Researcher: The target is an SseB protein N-terminal domain-containing protein from Nocardioidaceae, and the starting design is a 79-residue minibinder.

Target: MSAAEVRQALADAASTVEGITCFPYYKQMTKPGGACVRKDRTEYPNDFGGVNTWQVVVILPQDQAAAEKFMDEKTPLLVAALSPEMRVTEAYPTVTVLPDGGSAVNTVLIQGNREEE

Starting design: MPPRRRVALIDLSAGESPTAAELESIAREALAKLPPGIDIRVFLDFDDPSMRDFPPREQARLRRNIERIVREALRAKRQ

Backbone model:
Amino acid sequence: MSAAEVRQALADAASTVEGITCFPYYKQMTKPGGACVRKDRTEYPNDFGGVNTWQVVVILPQDQAAAEKFMDEKTPLLVAALSPEMRVTEAYPTVTVLPDGGSAVNTVLIQGNREEE
Amino acid sequence: MPPRRRVALIDLSAGESPTAAELESIAREALAKLPPGIDIRVFLDFDDPSMRDFPPREQARLRRNIERIVREALRAKRQ
Repeated sequence: MSAAEVRQALADAASTVEGITCFPYYKQMTKPGGACVRKDRTEYPNDFGGVNTWQVVVILPQDQAAAEKFMDEKTPLLVAALSPEMRVTEAYPTVTVLPDGGSAVNTVLIQGNREEE
Repeated sequence: MPPRRRVALIDLSAGESPTAAELESIAREALAKLPPGIDIRVFLDFDDPSMRDFPPREQARLRRNIERIVREALRAKRQ
């Protein structure tokens, strides 16, 4: 599958979870449950191999207690929904800092590996 | 229940067709704002439309430079 097809498959899978709207590329979002797919590594240019690491980054509520409850409820559902599409290796809370002037948002990162090409 | 380590994500790929120098500057600025004791992950999603102008050799160089910048910033925060 191409990277674009992988992104769409991951986004569709995450979006099956109630309250989760996941996009295949970066999209500025304003509410908890918004998500996007990221690719952490670039493939090696000379075919020496490599493993693409895929991420689904999900926006959490700003309140810490609400964020923890959201993660307790949604993270297992997201891992289950994403597992057919990638080998989920990690899921943990994060704070996402964007280069737009140092904005920070509470997020959860769900990471996995997928053999490509 | 022991606290989990916090991880900061710096997504450099959310901008507008930046240069390598601009990305390095943005990374330094974002890192400077983070508190000490936090783990750091940097996203360089070269498939993102904002990153399409980087050829593979420049992608590898940028990744190495960003990794060095992160390492330097983490060392500085431990002091």

How does the binder sit?

Modeller: The structures are computed rather than measured, so every effect on binding is a prediction too. The binder's first strand pairs with a target strand, its Val7 and Leu9 making backbone hydrogen bonds along the target's Val95 and Val97. On its second strand, Phe43 lies against the target's Arg38, Gln55 and Val57. Binder residues Asp11, Asp45 and Asp48 form salt bridges with that arginine.

Researcher: The first round puts isoleucine in place of the binder's Ala8. What happens?

Modeller: Ala8, on the first strand, only grazes target Val95. The edit brings a large predicted loss, with no reliable bound arrangement. A branched side chain may crowd the paired strands, though the contacts cannot confirm that.

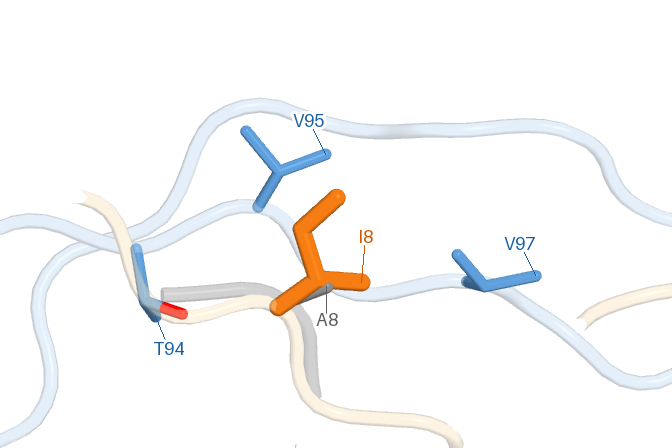
Isoleucine (orange) in place of Ala8 (gray), with target residues Thr94, Val95 and Val97 (blue). Only one of the repeated predictions is pictured each time, with dashes for its possible hydrogen bonds; the text counts only contacts that most of the models share.

Researcher: What about asparagine in place of Leu44?

Modeller: This binder loop residue just brushes target Lys39. Predicted binding is much weaker, and the binder's placement becomes uncertain. Perhaps leucine supports the shape of its own loop.

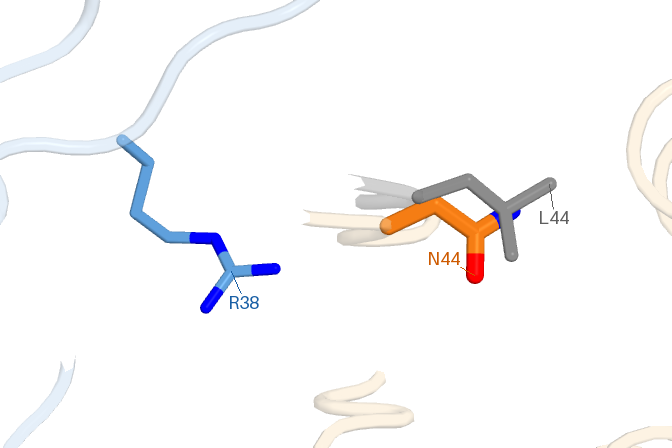
Asparagine in place of Leu44, with target Arg38.

Researcher: And glutamate in place of Leu44?

Modeller: That puts an acid where leucine skims the positive target Lys39. It ranks far lower than the start, again without a dependable pose. Both polar replacements fare badly, suggesting that this position needs hydrophobic character.

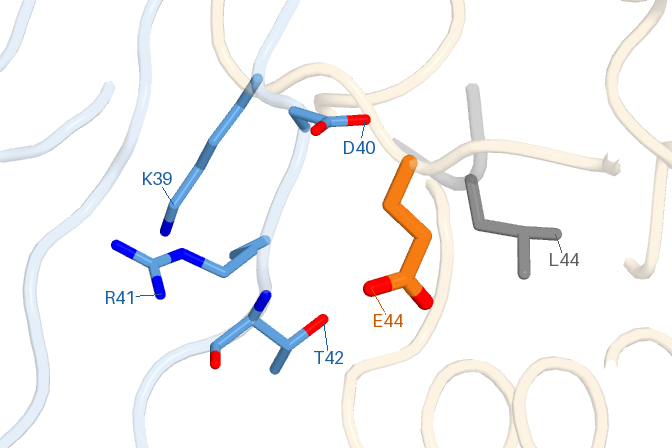
Glutamate in place of Leu44, overlaid on the earlier pose, with target Lys39, Asp40 and Arg41.

Researcher: How does tyrosine in place of Arg6 fare?

Modeller: Arg6 sits just before the binder's first strand and has no lasting target contact. The edit is computed to be unfavorable. No clear pose emerges, so the contacts offer no explanation. The start remains the running best.

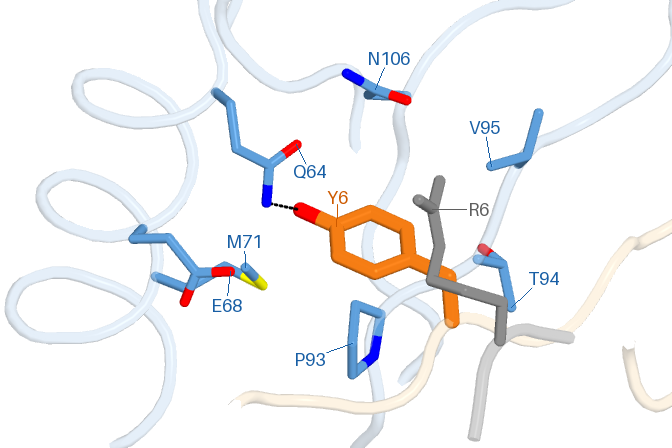
Tyrosine in place of Arg6, with target residues including Pro93, Thr94 and Val95.

Researcher: What does threonine in place of Phe43 do?

Modeller: It removes the ring resting on target Arg38, Gln55 and Val57. Predicted affinity is higher, and this becomes the running best. Thr43 both touches and hydrogen-bonds to target Gln55. Elsewhere, binder Arg63 gains a hydrogen bond to the backbone of target Arg41, while binder Leu9 loses contact with target Thr94 and Leu109. A compact side chain with a hydroxyl probably suits this partly polar patch better than a bulky ring.

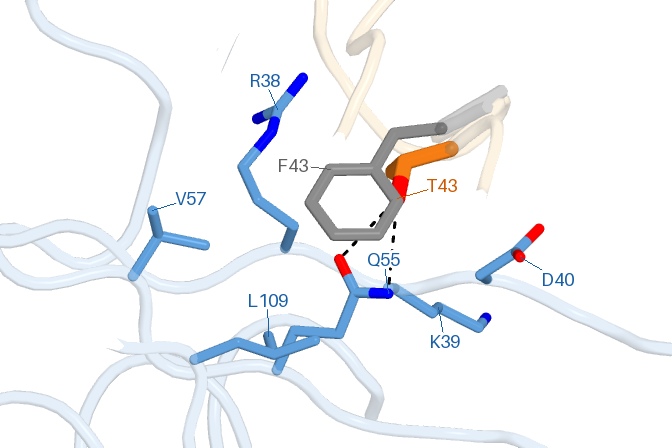
Threonine in place of Phe43, with target residues including Arg38, Gln55 and Val57.

Researcher: With Thr43 carried forward, what about phenylalanine in place of Leu9?

Modeller: Besides pairing through its backbone, Leu9 nestles against target Val57 and Thr96. The variant ranks lower. Phe9 keeps the backbone bonds but meets target Thr94 and Leu109 instead. Binder Arg41 loses its hydrogen bond to target Gln111, and packing is lost at target Gln55 and Tyr25. The ring seems to shift the fit well beyond its own site.

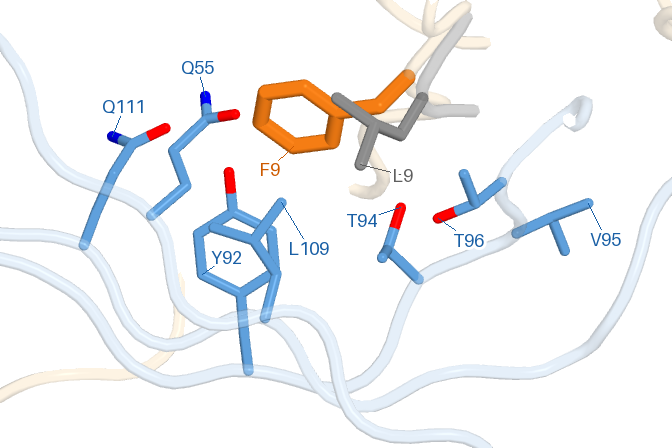
Phenylalanine in place of Leu9, with target residues including Thr94, Thr96 and Leu109.

Researcher: And valine in place of Ile40?

Modeller: Ile40, on the binder's second strand, makes no consistent target contact. Predicted binding is about the same, so the edit is not kept. Valine also stays clear of the target, although binder Leu9 regains contact with target Thr94. Trimming one carbon here appears tolerable.

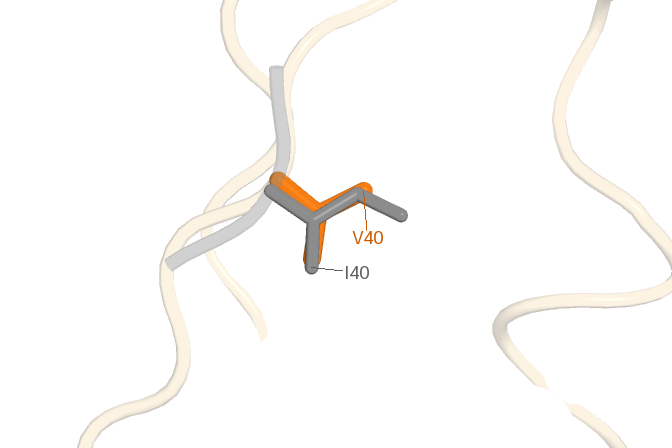
Valine in place of Ile40, with no target residue near enough to draw.

Researcher: What comes of tyrosine in place of Gly15?

Modeller: The glycine, in a binder loop, hardly reaches target Pro99. There is a predicted gain, and Tyr15 joins Thr43 in the running best. The tyrosine rests on that proline, while binder Asp47 stops packing against target Lys39 and binder Arg63 loses its backbone partner, target Arg41. Aromatic rings often sit well against proline, which plausibly outweighs those losses.

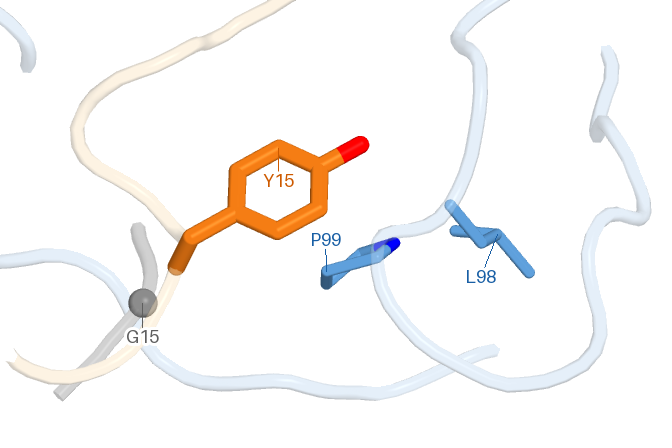
Tyrosine in place of Gly15, with target Leu98 and Pro99.

Researcher: The next round combines tyrosine in place of the binder's Arg41, tryptophan in place of Asp45 and glutamate in place of Asp47. How does it compare?

Modeller: Binder Arg41 hydrogen-bonds to target Tyr92 and Gln111. In the binder loop, Asp45 forms salt bridges with target Arg7 and Arg38, and Asp47 with target Lys39. The combination is computed to be strongly unfavorable and cannot be placed with confidence. Disrupting those polar contacts is a likely cause, but this round isolates no single edit.

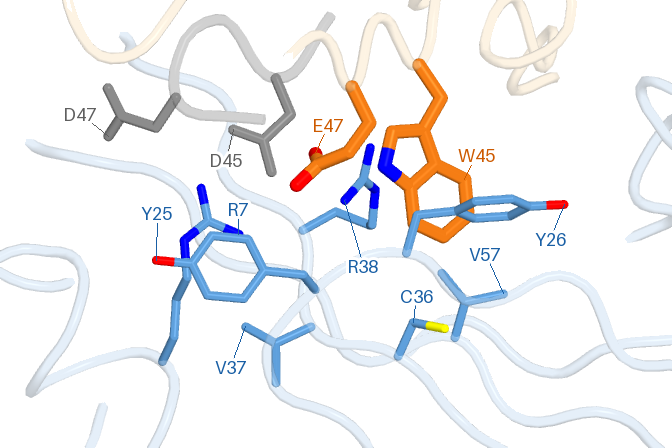
Tryptophan in place of Asp45 and glutamate in place of Asp47, overlaid on the earlier pose, with target residues including Arg7, Tyr25 and Arg38.

Researcher: What about leucine in place of Ala14, asparagine in place of Asp45 and phenylalanine in place of Asp48?

Modeller: Ala14 touches target Tyr26, and both aspartates pair with target Arg38. Predicted affinity is far lower, and the pose is unresolved. Removing two negative charges beside the target's arginines could explain it, though the added bulk may contribute.

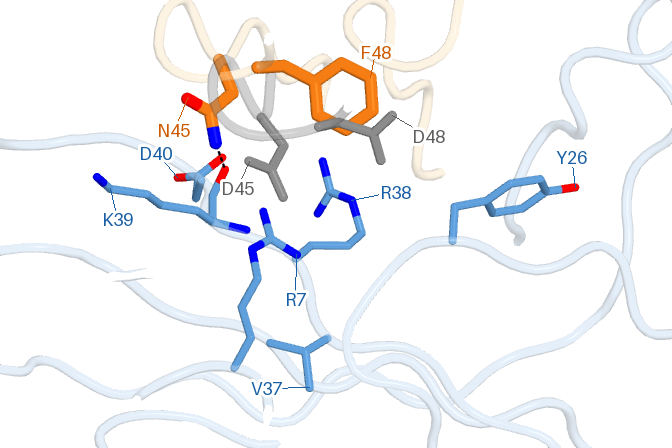
Asparagine in place of Asp45 and phenylalanine in place of Asp48, with target residues including Arg7, Tyr26 and Arg38.

Researcher: And serine in place of Tyr15, valine in place of the binder's Ile38 and leucine in place of Thr43?

Modeller: Tyr15 covers target Pro99, and Ile38 is a loop residue with no regular target contact. Thr43 now leans on target Arg38 while hydrogen-bonding to Gln55. Together the edits give a predicted loss. Ser15 and Val38 hold no target contact. Leu43 touches both of threonine's partners without the hydrogen bond, and binder Asp47 regains packing against target Lys39. The missing ring, the missing hydrogen bond or both may be responsible.

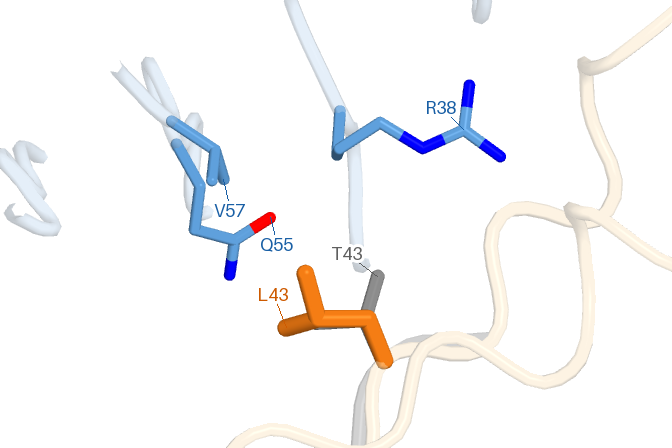
Leucine in place of Thr43, with target Arg38, Gln55 and Val57.

Researcher: Suppose serine in place of Tyr15 comes with serine in place of Thr43 and glutamate in place of Asp48?

Modeller: The old residues mainly engage target Pro99, Gln55 and Arg38, respectively. Predicted binding is weaker. Both serines scarcely reach their partners. Glu48 keeps the salt bridge and adds contacts with target Tyr25 and Tyr26, but binder Ser13 and Asp45 lose their hydrogen bond and salt bridge to target Arg38. Contacts also rearrange around target Val97 and Pro99. The serines may be too small, or the longer acid may displace its neighbors.

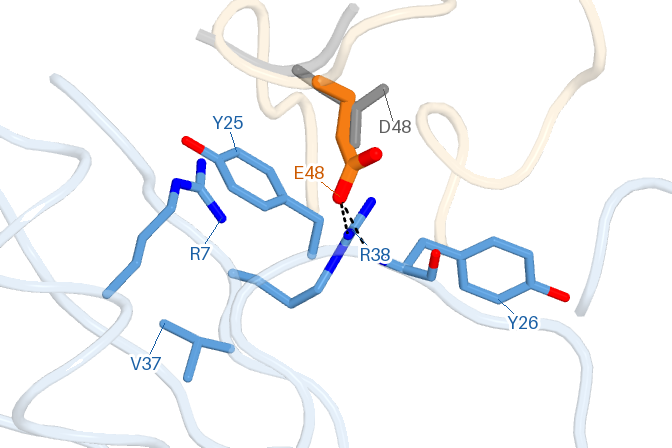
Glutamate in place of Asp48, with target residues including Tyr25, Tyr26 and Arg38.

Researcher: What happens with tryptophan in place of Ser13?

Modeller: This binder loop serine hydrogen-bonds to target Arg38. The variant ranks far lower than the running best. Trp13 gives up that bond and lies against target Tyr26, which binder Ala14 no longer touches. Binder Tyr15 leaves target Pro99, and binder Asp47 loses its salt bridge to target Lys39. The large ring probably pushes the loop out of position.

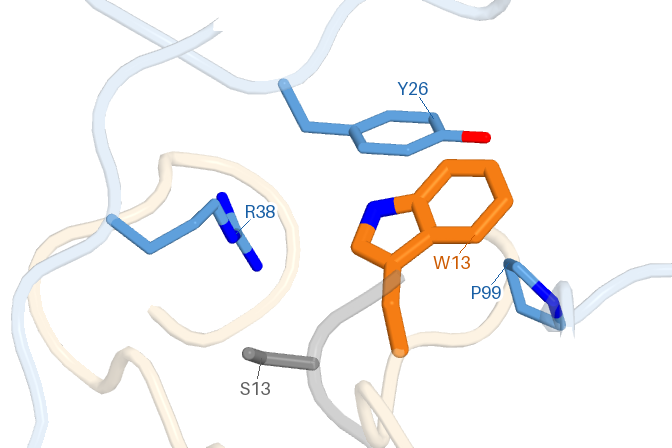
Tryptophan in place of Ser13, with target Tyr26, Arg38 and Pro99.

Researcher: And tryptophan in place of Asp45 on its own?

Modeller: Asp45 bridges target Arg7 and Arg38 and hydrogen-bonds to the backbone of target Lys39. The predicted loss is large, with no trustworthy pose. This edit is therefore costly even without its earlier companions, presumably because a bulky neutral ring cannot replace a small acid among positive charges.

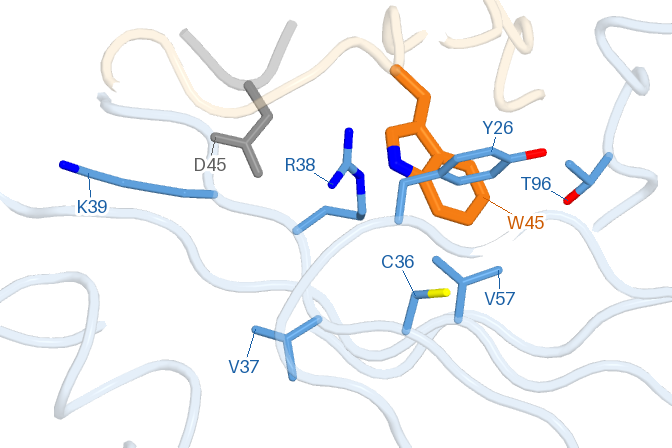
Tryptophan in place of Asp45, overlaid on the earlier pose, with target residues including Val37, Arg38 and Lys39.

Researcher: How about lysine in place of Arg63?

Modeller: In the running best, this arginine on the binder's second helix forms a salt bridge with target Asp40. Predicted affinity is essentially unchanged, and arginine stays. Lysine makes the same bridge, so either positive side chain seems to serve.

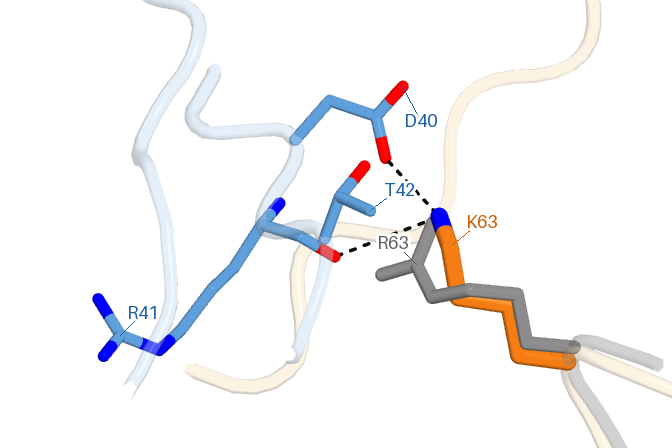
Lysine in place of Arg63, with target Asp40, Arg41 and Thr42.

Researcher: What follows from proline in place of Arg6, valine in place of Ile40 and threonine in place of Pro55?

Modeller: Arg6 now lightly brushes target Val95, while the binder's Ile40 and its loop residue Pro55 have no persistent target contact. The combination is computed to be favorable, and all three edits enter the running best. None of the new residues engages the target steadily, so contacts do not explain the result. Proline might stiffen the approach to the first strand, but its share cannot be separated.

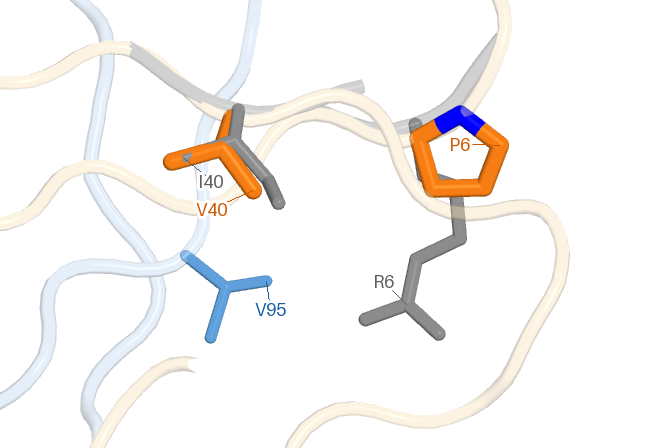
Proline in place of Arg6 and valine in place of Ile40, with target Val95.

Researcher: And aspartate in place of Leu9?

Modeller: Leu9 still sits against target Val57 and Thr96. Predicted binding is much weaker. Asp9 keeps the strand pairing, forms a salt bridge with target Arg38 and hydrogen-bonds to target Thr96, but leaves Val57. Binder Ser13 loses its bonds to target Arg38, and binder Thr43 its packing against target Gln55. The new polar contacts probably cannot repay the cost of placing a charge in a partly hydrophobic site.

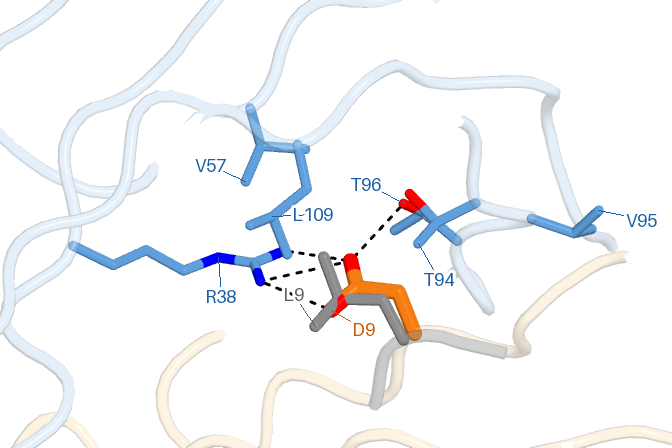
Aspartate in place of Leu9, with target residues including Arg38, Val57 and Thr96.

Researcher: Which design ranks highest overall?

Modeller: The one carrying Pro6, Tyr15, Val40, Thr43 and Thr55. It ranks far higher than the start, and its interface is predicted with confidence.

Final design: MPPRRPVALIDLSAYESPTAAELESIAREALAKLPPGIDVRVTLDFDDPSMRDFTPREQARLRRNIERIVREALRAKRQ

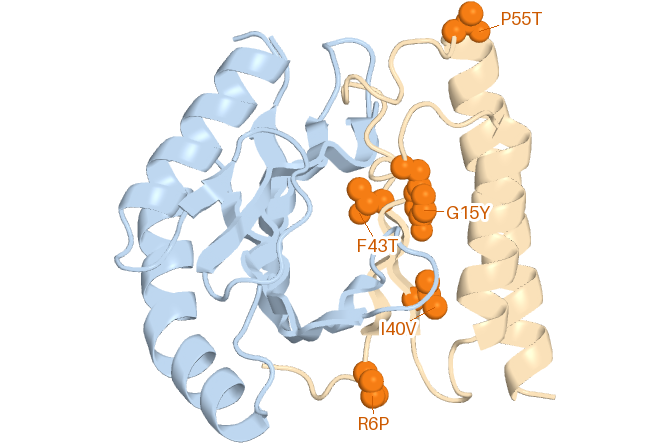
The whole final complex, with the target pale blue, the binder pale orange and side chains that differ from the start as orange spheres.

Researcher: What does this target want from a binder?

Modeller: The predictions favor a binder strand paired with target Val95 and Val97, carrying a medium-sized aliphatic side chain at position 9 rather than a ring or an acid. They favor an aromatic at binder position 15 against target Pro99, and threonine at 43 to hydrogen-bond with target Gln55.

Around the target's Arg7, Arg38 and Lys39, the preferred design keeps its Asp11, Asp45, Asp47 and Asp48, with the clearest evidence for Asp45, and a small hydrogen-bonding serine at 13.

The predictions argue against tryptophan at binder positions 13 and 45. They also disfavor isoleucine at 8, tyrosine at 6 and polar replacements for Leu44, although those positions hardly touch the target. Above all, they favor keeping the network around target Arg38 intact, since the variants that trade it for new contacts rank lower.